# Stepwise mutation of a minibinder against Immunity protein 51

The starting design is a 70-residue, three-helix minibinder that rests its first and third helices on Immunity protein 51 from Flammeovirga. Every structure and binding effect described here is a computational prediction, and none is a measurement.

Target sequence (possibly one domain of the protein): MENTYPFKVDFENLTFVAEIESSNLFSNYFPLFAKYQYEGNGYAWEGLIVQIIEKKNQELLNYISFDPEAGCFYAKCSNAEILNEVLQIIVPAFSNLEVLEDYIQNADRERIDD

Starting binder: QQLLEEERRERKEKFLENSREFMEEMGFDEDDIEDLIELMEGLGHDSEGRREAWRIFNRAVYEKLQEQQQ

Modelled complex:
């Protein structure tokens, strides 16, 4: 797994993290969230990511622990194989803003507590 | 779940630094930047204070982005 943008991945601790408060991630992603009335914080990222994984491979959610904050998305996987599978789903979803926008438009807003 | 007070404070300080830097890059007036940072700094560094600081920041930046697109 060579390119995991926007996520910083740690295979020793089994975490994937997005520092949403950084200039780069804010500039690249916040406008899209705001277009659809999301706060664009770590809770919005969590809610969207949960629903993306749900649509692609819902069982993976049993092996992920989320701990977001306002300025940062945090998650930890049970093992490296789960982490790899999760990244295979969410990295493509975030690497193309047209794809991400489709997920945002189809998300259940009521299930996201941002 | 209890988070360390020191960790929360450090995260807020990093957020304020990143926010200031970002607003400078976008061309905000320096007086406006100082006013916004002061407002955000005056909020707590617990979850609710961080959410409100984020809201203040994102509304200012989003409004600026809309102006630049016009």
């Amino acid at each position: 797994m060579e390119n995991t943008y926007p996520f910083k991945v740690d295979f020793e601790n089994l975490t994937f993290v997005a520092e949403i408060e950084s200039s780069n991630l804010f500039s690249n992603y916040f406008p899209l969230f705001a277009k659809y009335q999301y706060e664009g914080n770590g809770y919005a990222w969590e809610g969207l990511i949960v629903q993306i994984i749900e649509k692609k491979n819902q069982e993976l959610l049993n092996y992920i622990s989320f701990d977001p904050e306002a300025g940062c998305f945090y998650a930890k996987c049970s093992n490296a194989e789960i982490l790899n599978e999760v990244l295979q789903i969410i990295v493509p979803a975030f690497s193309n803003l047209e794809v991400l926008e489709d997920y945002i438009q189809n998300a259940d807003r009521e299930r996201i507590d941002d | 779940q209890q988070l360390l007070e020191e960790e929360r404070r450090e995260r807020k300080e990093k957020f304020l630094e990143n926010s200031r830097e970002f607003m400078e890059e976008m061309g905000f007036d320096e007086d406006d930047i100082e006013d916004l940072i002061e407002l955000m700094e005056g909020l707590g560094h617990d979850s609710e204070g961080r959410r409100e600081a984020w809201r203040i920041f994102n509304r200012a930046v989003y409004e600026k982005l809309q102006e630049q697109q016009q």

On binder helix 1, R11 forms a salt bridge with target E69, F15 lies against target E21, and F22 against target F26 and S27. On helix 3, W54 nestles among target E21, F26, F30, G40, N41, A70 and G71. Around it, binder R50 and R55 pair with target E21 and E39, respectively, R51 leans on target Y43, and F57 meets target F26.

Each mutant is made from the best design so far, the incumbent, and compared with it. All mutations are in the binder.

## 1. R51→Q

Binder R51, on helix 3, rests against target Y43. With neutral glutamine in its place, predicted affinity falls. The mutant has no reliable pose, so its contacts cannot be read, but arginine's charge or reach may matter here.

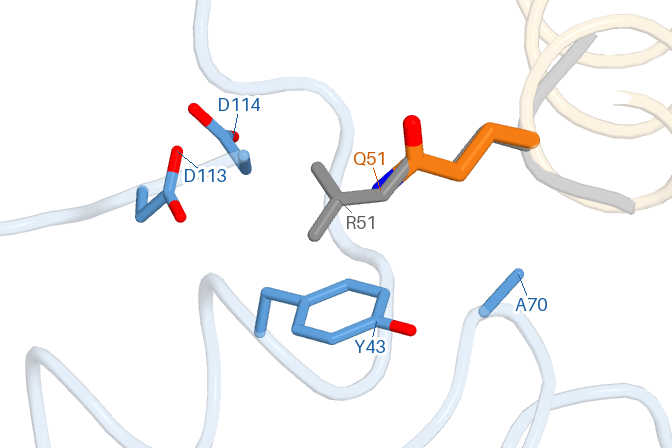
R51→Q near target Y43, D113 and D114, with the old side chain gray, the new one orange and target residues blue, as in all the close-ups. The close-ups each come from a single predicted structure, whose polar contacts are dashed; a bond that most other predictions lack is treated as absent in the text.

## 2. R51→W

The same arginine beside target Y43 becomes a large aromatic residue. This is also predicted to be harmful, and again the placement is uncertain. Neither a polar amide nor a broad ring seems to substitute for a long, positive side chain.

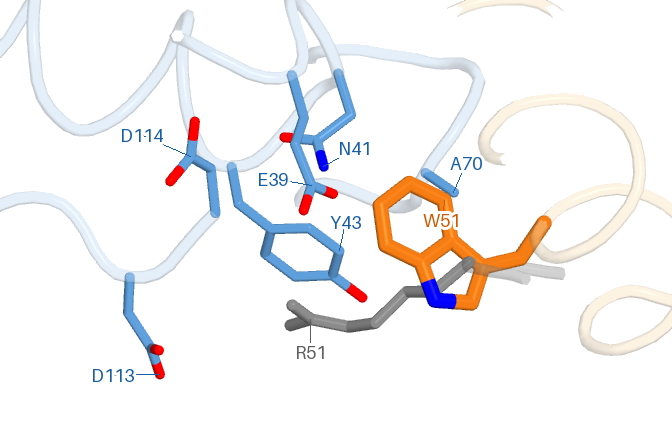
R51→W with target E39, N41, Y43, A70, D113 and D114.

## 3. F22→T

Binder F22, on helix 1, lies against target F26 and S27. With threonine there, predicted binding is much stronger, and the mutant becomes the incumbent.

T22 hydrogen-bonds to the backbone of target E21 and touches target S23. Elsewhere, binder R11 gains a salt bridge to target D67, F15 reaches target G71, and N18 hydrogen-bonds to target E21, while R50 loses its bridge to E21. A small polar residue probably lets the helix settle against the target loop in a way the bulky ring does not.

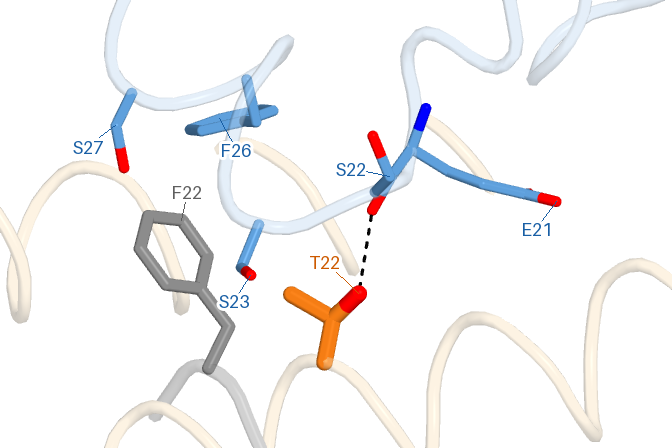
F22→T with target E21, S22, S23, F26 and S27.

## 4. R11→H and R50→L

In the incumbent, binder R11 bridges target D67 and E69, and binder R50 also pairs with E69. When both are replaced, predicted affinity falls sharply.

H11 keeps a hydrogen bond to E69 and L50 touches target A70, but the salt bridges are gone. Binder F15, W54 and F57 also lose contact with target G71, F30 and E21, respectively. Withdrawing positive charge from an acidic loop is the likely cost, though the two mutations cannot be separated.

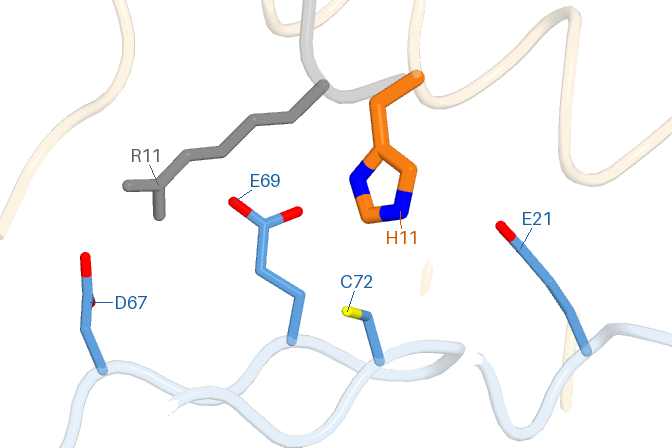
R11→H with target E21, D67, E69 and C72.

## 5. R11→F and E25→Q

Both positions are on binder helix 1, where R11 pairs with target D67 and E69, and E25 hydrogen-bonds to target S23. Predicted binding is far weaker, and no dependable pose emerges. Phenylalanine cannot complement the carboxylates, although the glutamine may share the blame.

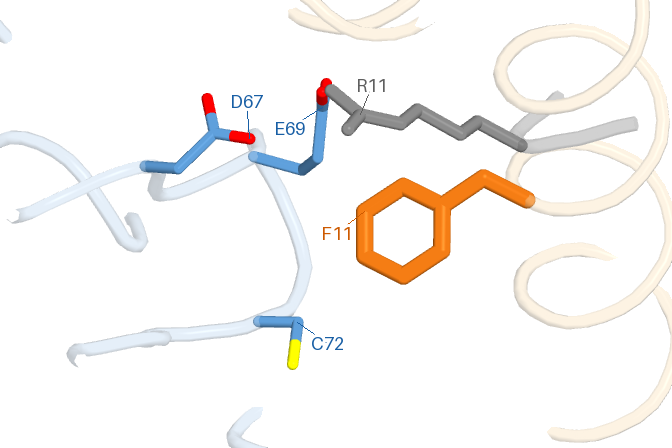
R11→F with target D67, E69 and C72.

## 6. S19→A

Binder S19, on helix 1, only grazes target E21. Removing its hydroxyl is expected to reduce affinity greatly. A19 makes no consistent target contact, and binder F15 loses touch with target G71. These modest differences do not explain so large an effect.

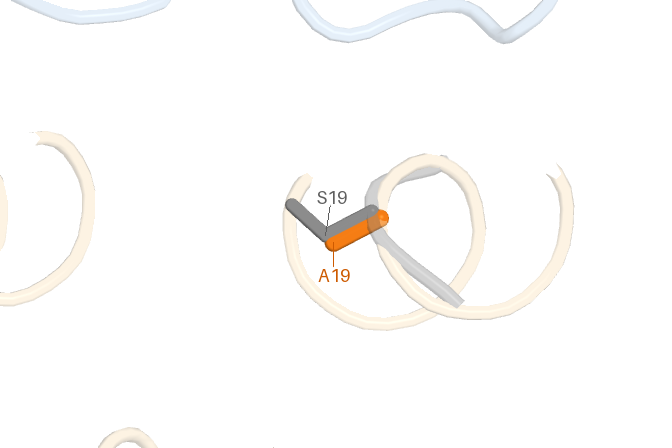
S19→A with the old binder superimposed on the new pose and no target residue near enough to draw.

## 7. R11→E

This mutation reverses the charge of the binder residue that bridges target D67 and E69. Predicted affinity is much lower, and the mutant cannot be placed with confidence. Repulsion between the new carboxylate and the acidic loop is the natural inference, and here no second mutation clouds it.

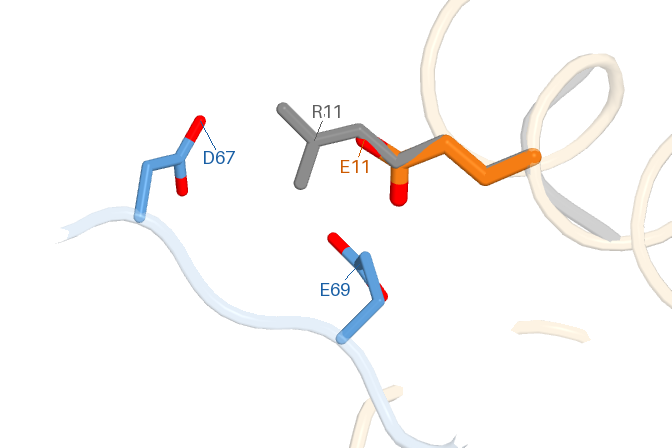
R11→E with target D67 and E69, the mutant superimposed on the earlier design's pose.

## 8. K12→F and N58→K

Binder K12, on helix 1, has no lasting target contact. N58, on helix 3, touches target F26 and F30 and hydrogen-bonds to the backbone of target E39. Together the mutations are predicted to be helpful, and both enter the incumbent.

F12 also stays clear of the target. K58 keeps the aromatic contacts and forms a salt bridge with E39. Lysine plausibly suits this spot because its hydrocarbon stem can lie along the rings while its amine meets the acid, but a contribution from F12 cannot be excluded.

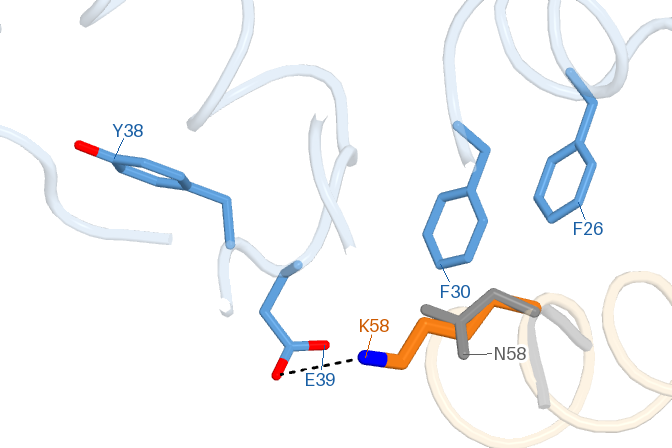
N58→K with target F26, F30, Y38 and E39.

## 9. R11→K and L65→F

Binder R11 pairs with target D67 and E69, while L65, far along helix 3, touches target S27. Predicted binding is weaker for this mutant. K11 retains both salt bridges and F65 still meets S27, so the contacts leave the decline unexplained and either mutation could be responsible.

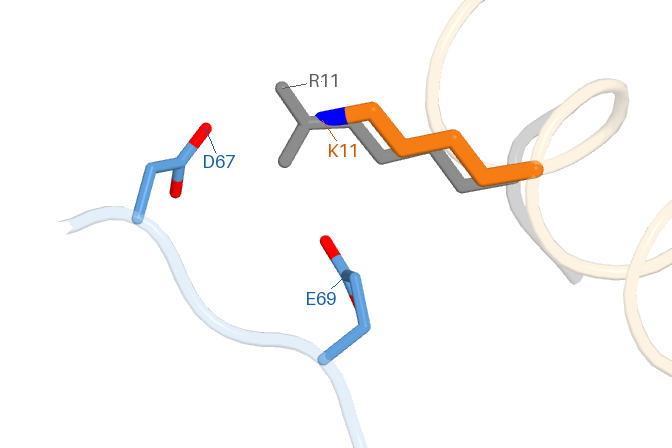
R11→K with target D67 and E69.

## 10. F15→L and E25→R

Binder F15 lies against target E21 and G71, and binder E25 hydrogen-bonds to target S23. The pair of mutations is expected to reduce affinity.

The binder adopts a different pose, with L15 against target S23 and N24 and R25 just brushing target N28. Losing the ring, reversing the charge, or both may unsettle the original placement of helix 1.

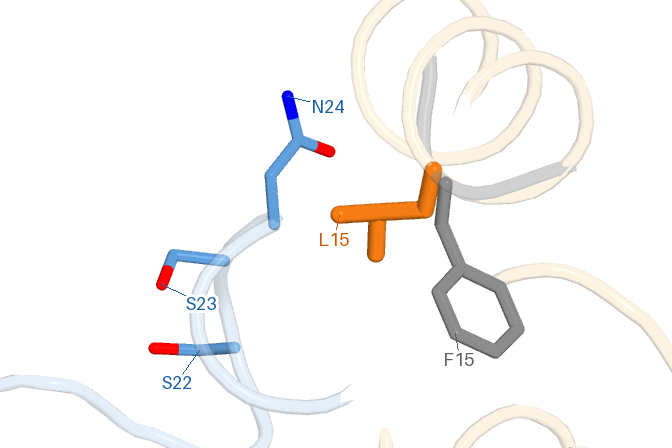
F15→L with target S22, S23 and N24, the old binder superimposed on the new pose.

## 11. S47→Q

Binder S47, on helix 3, makes no regular contact with the target. Glutamine is predicted to be harmless but brings no clear gain, so the incumbent stays. Q47 only skims target Y43, apparently too lightly to matter.

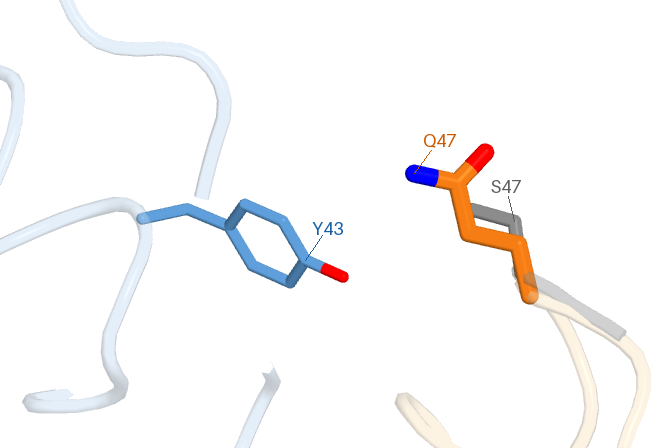
S47→Q with target Y43.

## 12. E25→Q and R51→Y

Binder E25 hydrogen-bonds to target S23. In the incumbent, binder R51 rests on target Y43, hydrogen-bonds to the backbone of target D113 and D114, and forms a salt bridge with D113. Predicted affinity falls steeply, and the pose is unreliable.

Like glutamine and tryptophan, tyrosine offers no positive charge to the target's acidic C-terminal end, which may explain why all three fare poorly. The share due to E25→Q is unknown.

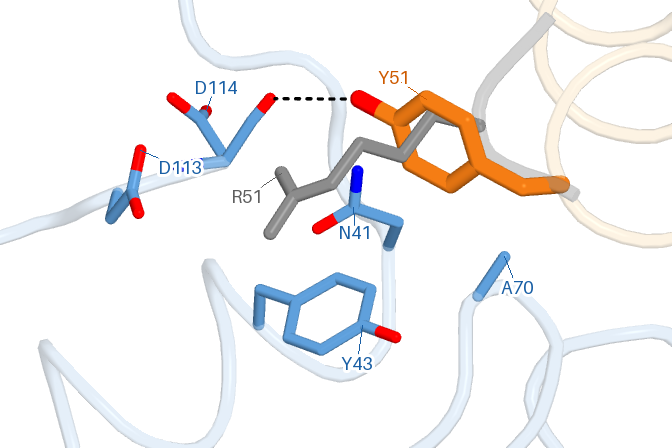
R51→Y with target N41, Y43, A70, D113 and D114.

## 13. G42→A

Binder G42 sits on helix 2, without a steady target contact. Predicted affinity is essentially unchanged, and the mutation is not kept. A42 does not engage the target either, and alanine's greater helix propensity brings no evident benefit.

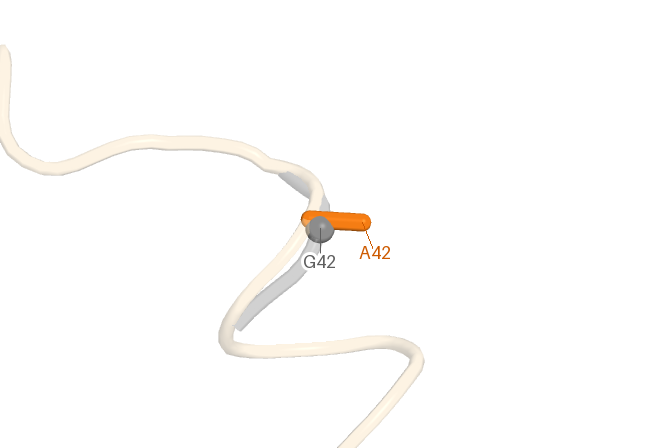
G42→A, with no target residue near enough to draw.

## 14. V61→L and L65→V

One turn apart on binder helix 3, V61 touches target F26 and L65 touches target S27. Exchanging them is predicted to be very harmful.

L61 still meets F26, but V65 no longer holds a target contact and binder F57 loses F26. A new hydrogen bond from binder R50 to target Y43 does not compensate. Extra bulk at 61 may displace F57, or valine may be too short at 65.

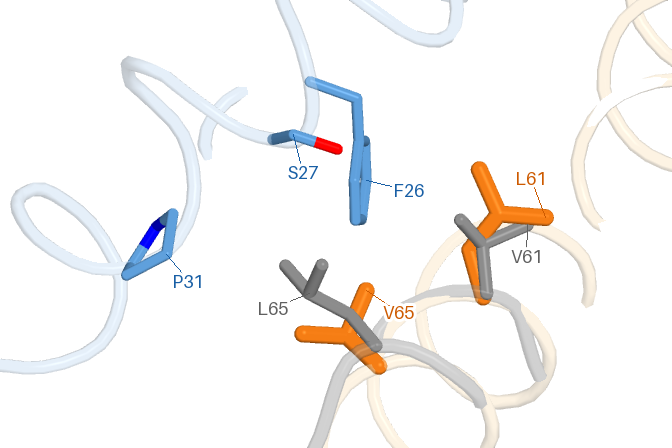
V61→L and L65→V with target F26, S27 and P31.

## 15. F15→N and F57→N

Binder F15 lies against target E21 and G71, and binder F57 against target E21 and F26. With both rings replaced by small amides, predicted binding is much weaker.

N15 keeps only G71, and N57 scarcely reaches E21. Binder N18 loses its hydrogen bond to E21, and Y62 loses target A34. Binder R8 and R11 gain polar contacts with target D67, but these apparently cannot make up for the lost nonpolar packing.

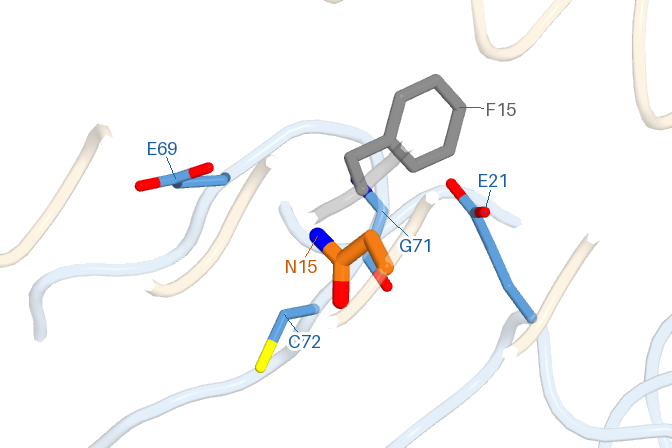
F15→N with target E21, E69, G71 and C72.

## 16. M26→L

Binder M26, on helix 1, makes glancing contact with target S23. Leucine leaves predicted affinity about level, and the incumbent stands. L26 has no steady target contact, while binder L65 gains target F26 and Y62 loses target A34. These shifts may simply cancel.

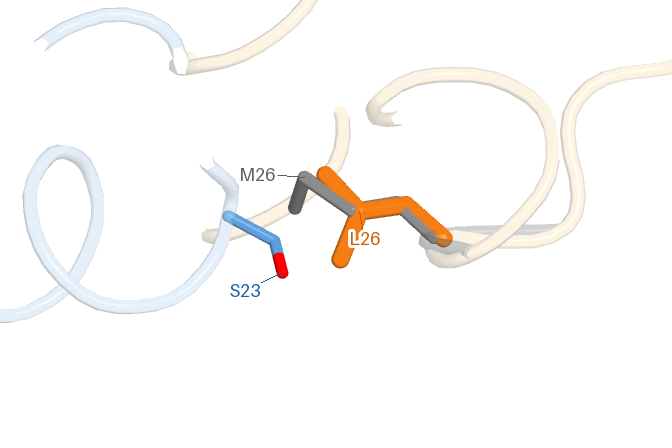
M26→L with target S23.

## 17. L4→K and L65→M

Binder L4, near the start of helix 1, has no persistent target contact, and binder L65 touches target S27. Predicted affinity rises, and this mutant becomes the incumbent.

K4 forms a salt bridge with target D67, and M65 spans target F26 and S27. Binder R8 pairs with target E69, which R11 releases as it gains the D67 backbone and target Y74. Binder W54 loses target A70. Added charge beside the acidic loop and methionine's flexible reach are both plausible causes, and neither is tested alone.

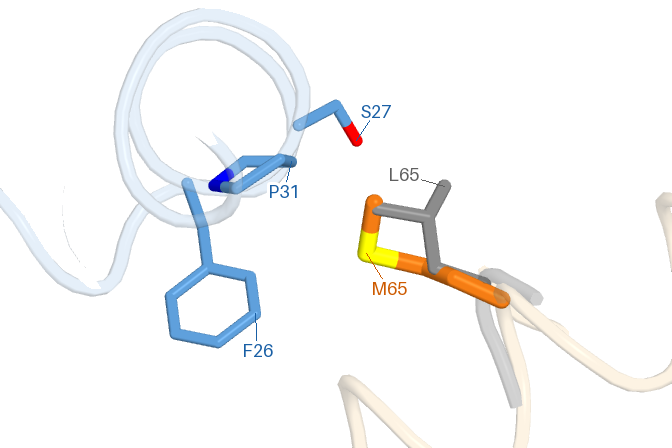
L65→M with target F26, S27 and P31.

## The final design

The best design overall carries L4→K, K12→F, F22→T, N58→K and L65→M. Its interface is modelled with confidence, and its predicted affinity is far higher than that of the starting design.

Final binder: QQLKEEERRERFEKFLENSRETMEEMGFDEDDIEDLIELMEGLGHDSEGRREAWRIFKRAVYEKMQEQQQ

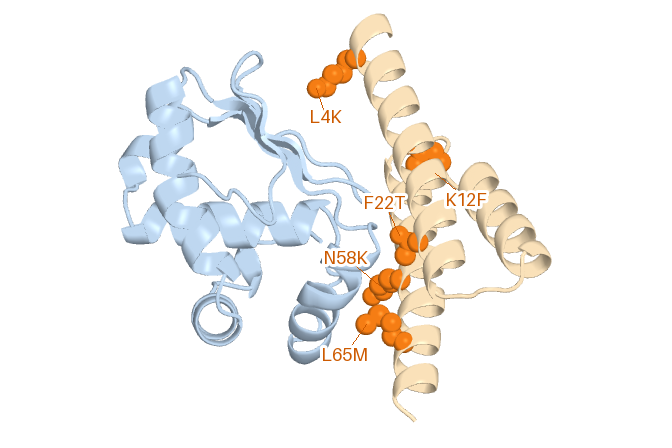
The final complex, with the target pale blue, the binder pale orange and side chains that differ from the start as orange spheres.

## What this target wants from a binder

The predictions favor positive side chains around a largely aromatic center. Binder K4, R8, R11 and R50 face target D67 and E69, R55 and K58 pair with target E39, and R51 reaches target Y43 and D113. Arginine is best kept at 11 and 51, where every mutant carrying a replacement is predicted to bind more weakly.

In the center, binder W54, F57, V61, Y62 and M65 gather around target F26, while F15 covers target E21 and G71. The predictions support keeping this nonpolar surface, although W54 and Y62 are never mutated and the other positions change only in pairs.

Beside target E21 to S23, small polar side chains are favored. Threonine at binder position 22 gives a large predicted gain on its own, and serine at 19 is strongly preferred to alanine for reasons that remain unclear. The mutations at 26, 42 and 47 make little difference.

The predictions argue against an acid at binder position 11, an uncharged residue at 51 and a bulky ring at 22. On the weaker evidence of paired mutations, they also discourage shrinking F15 and F57, replacing E25, or swapping V61 with L65.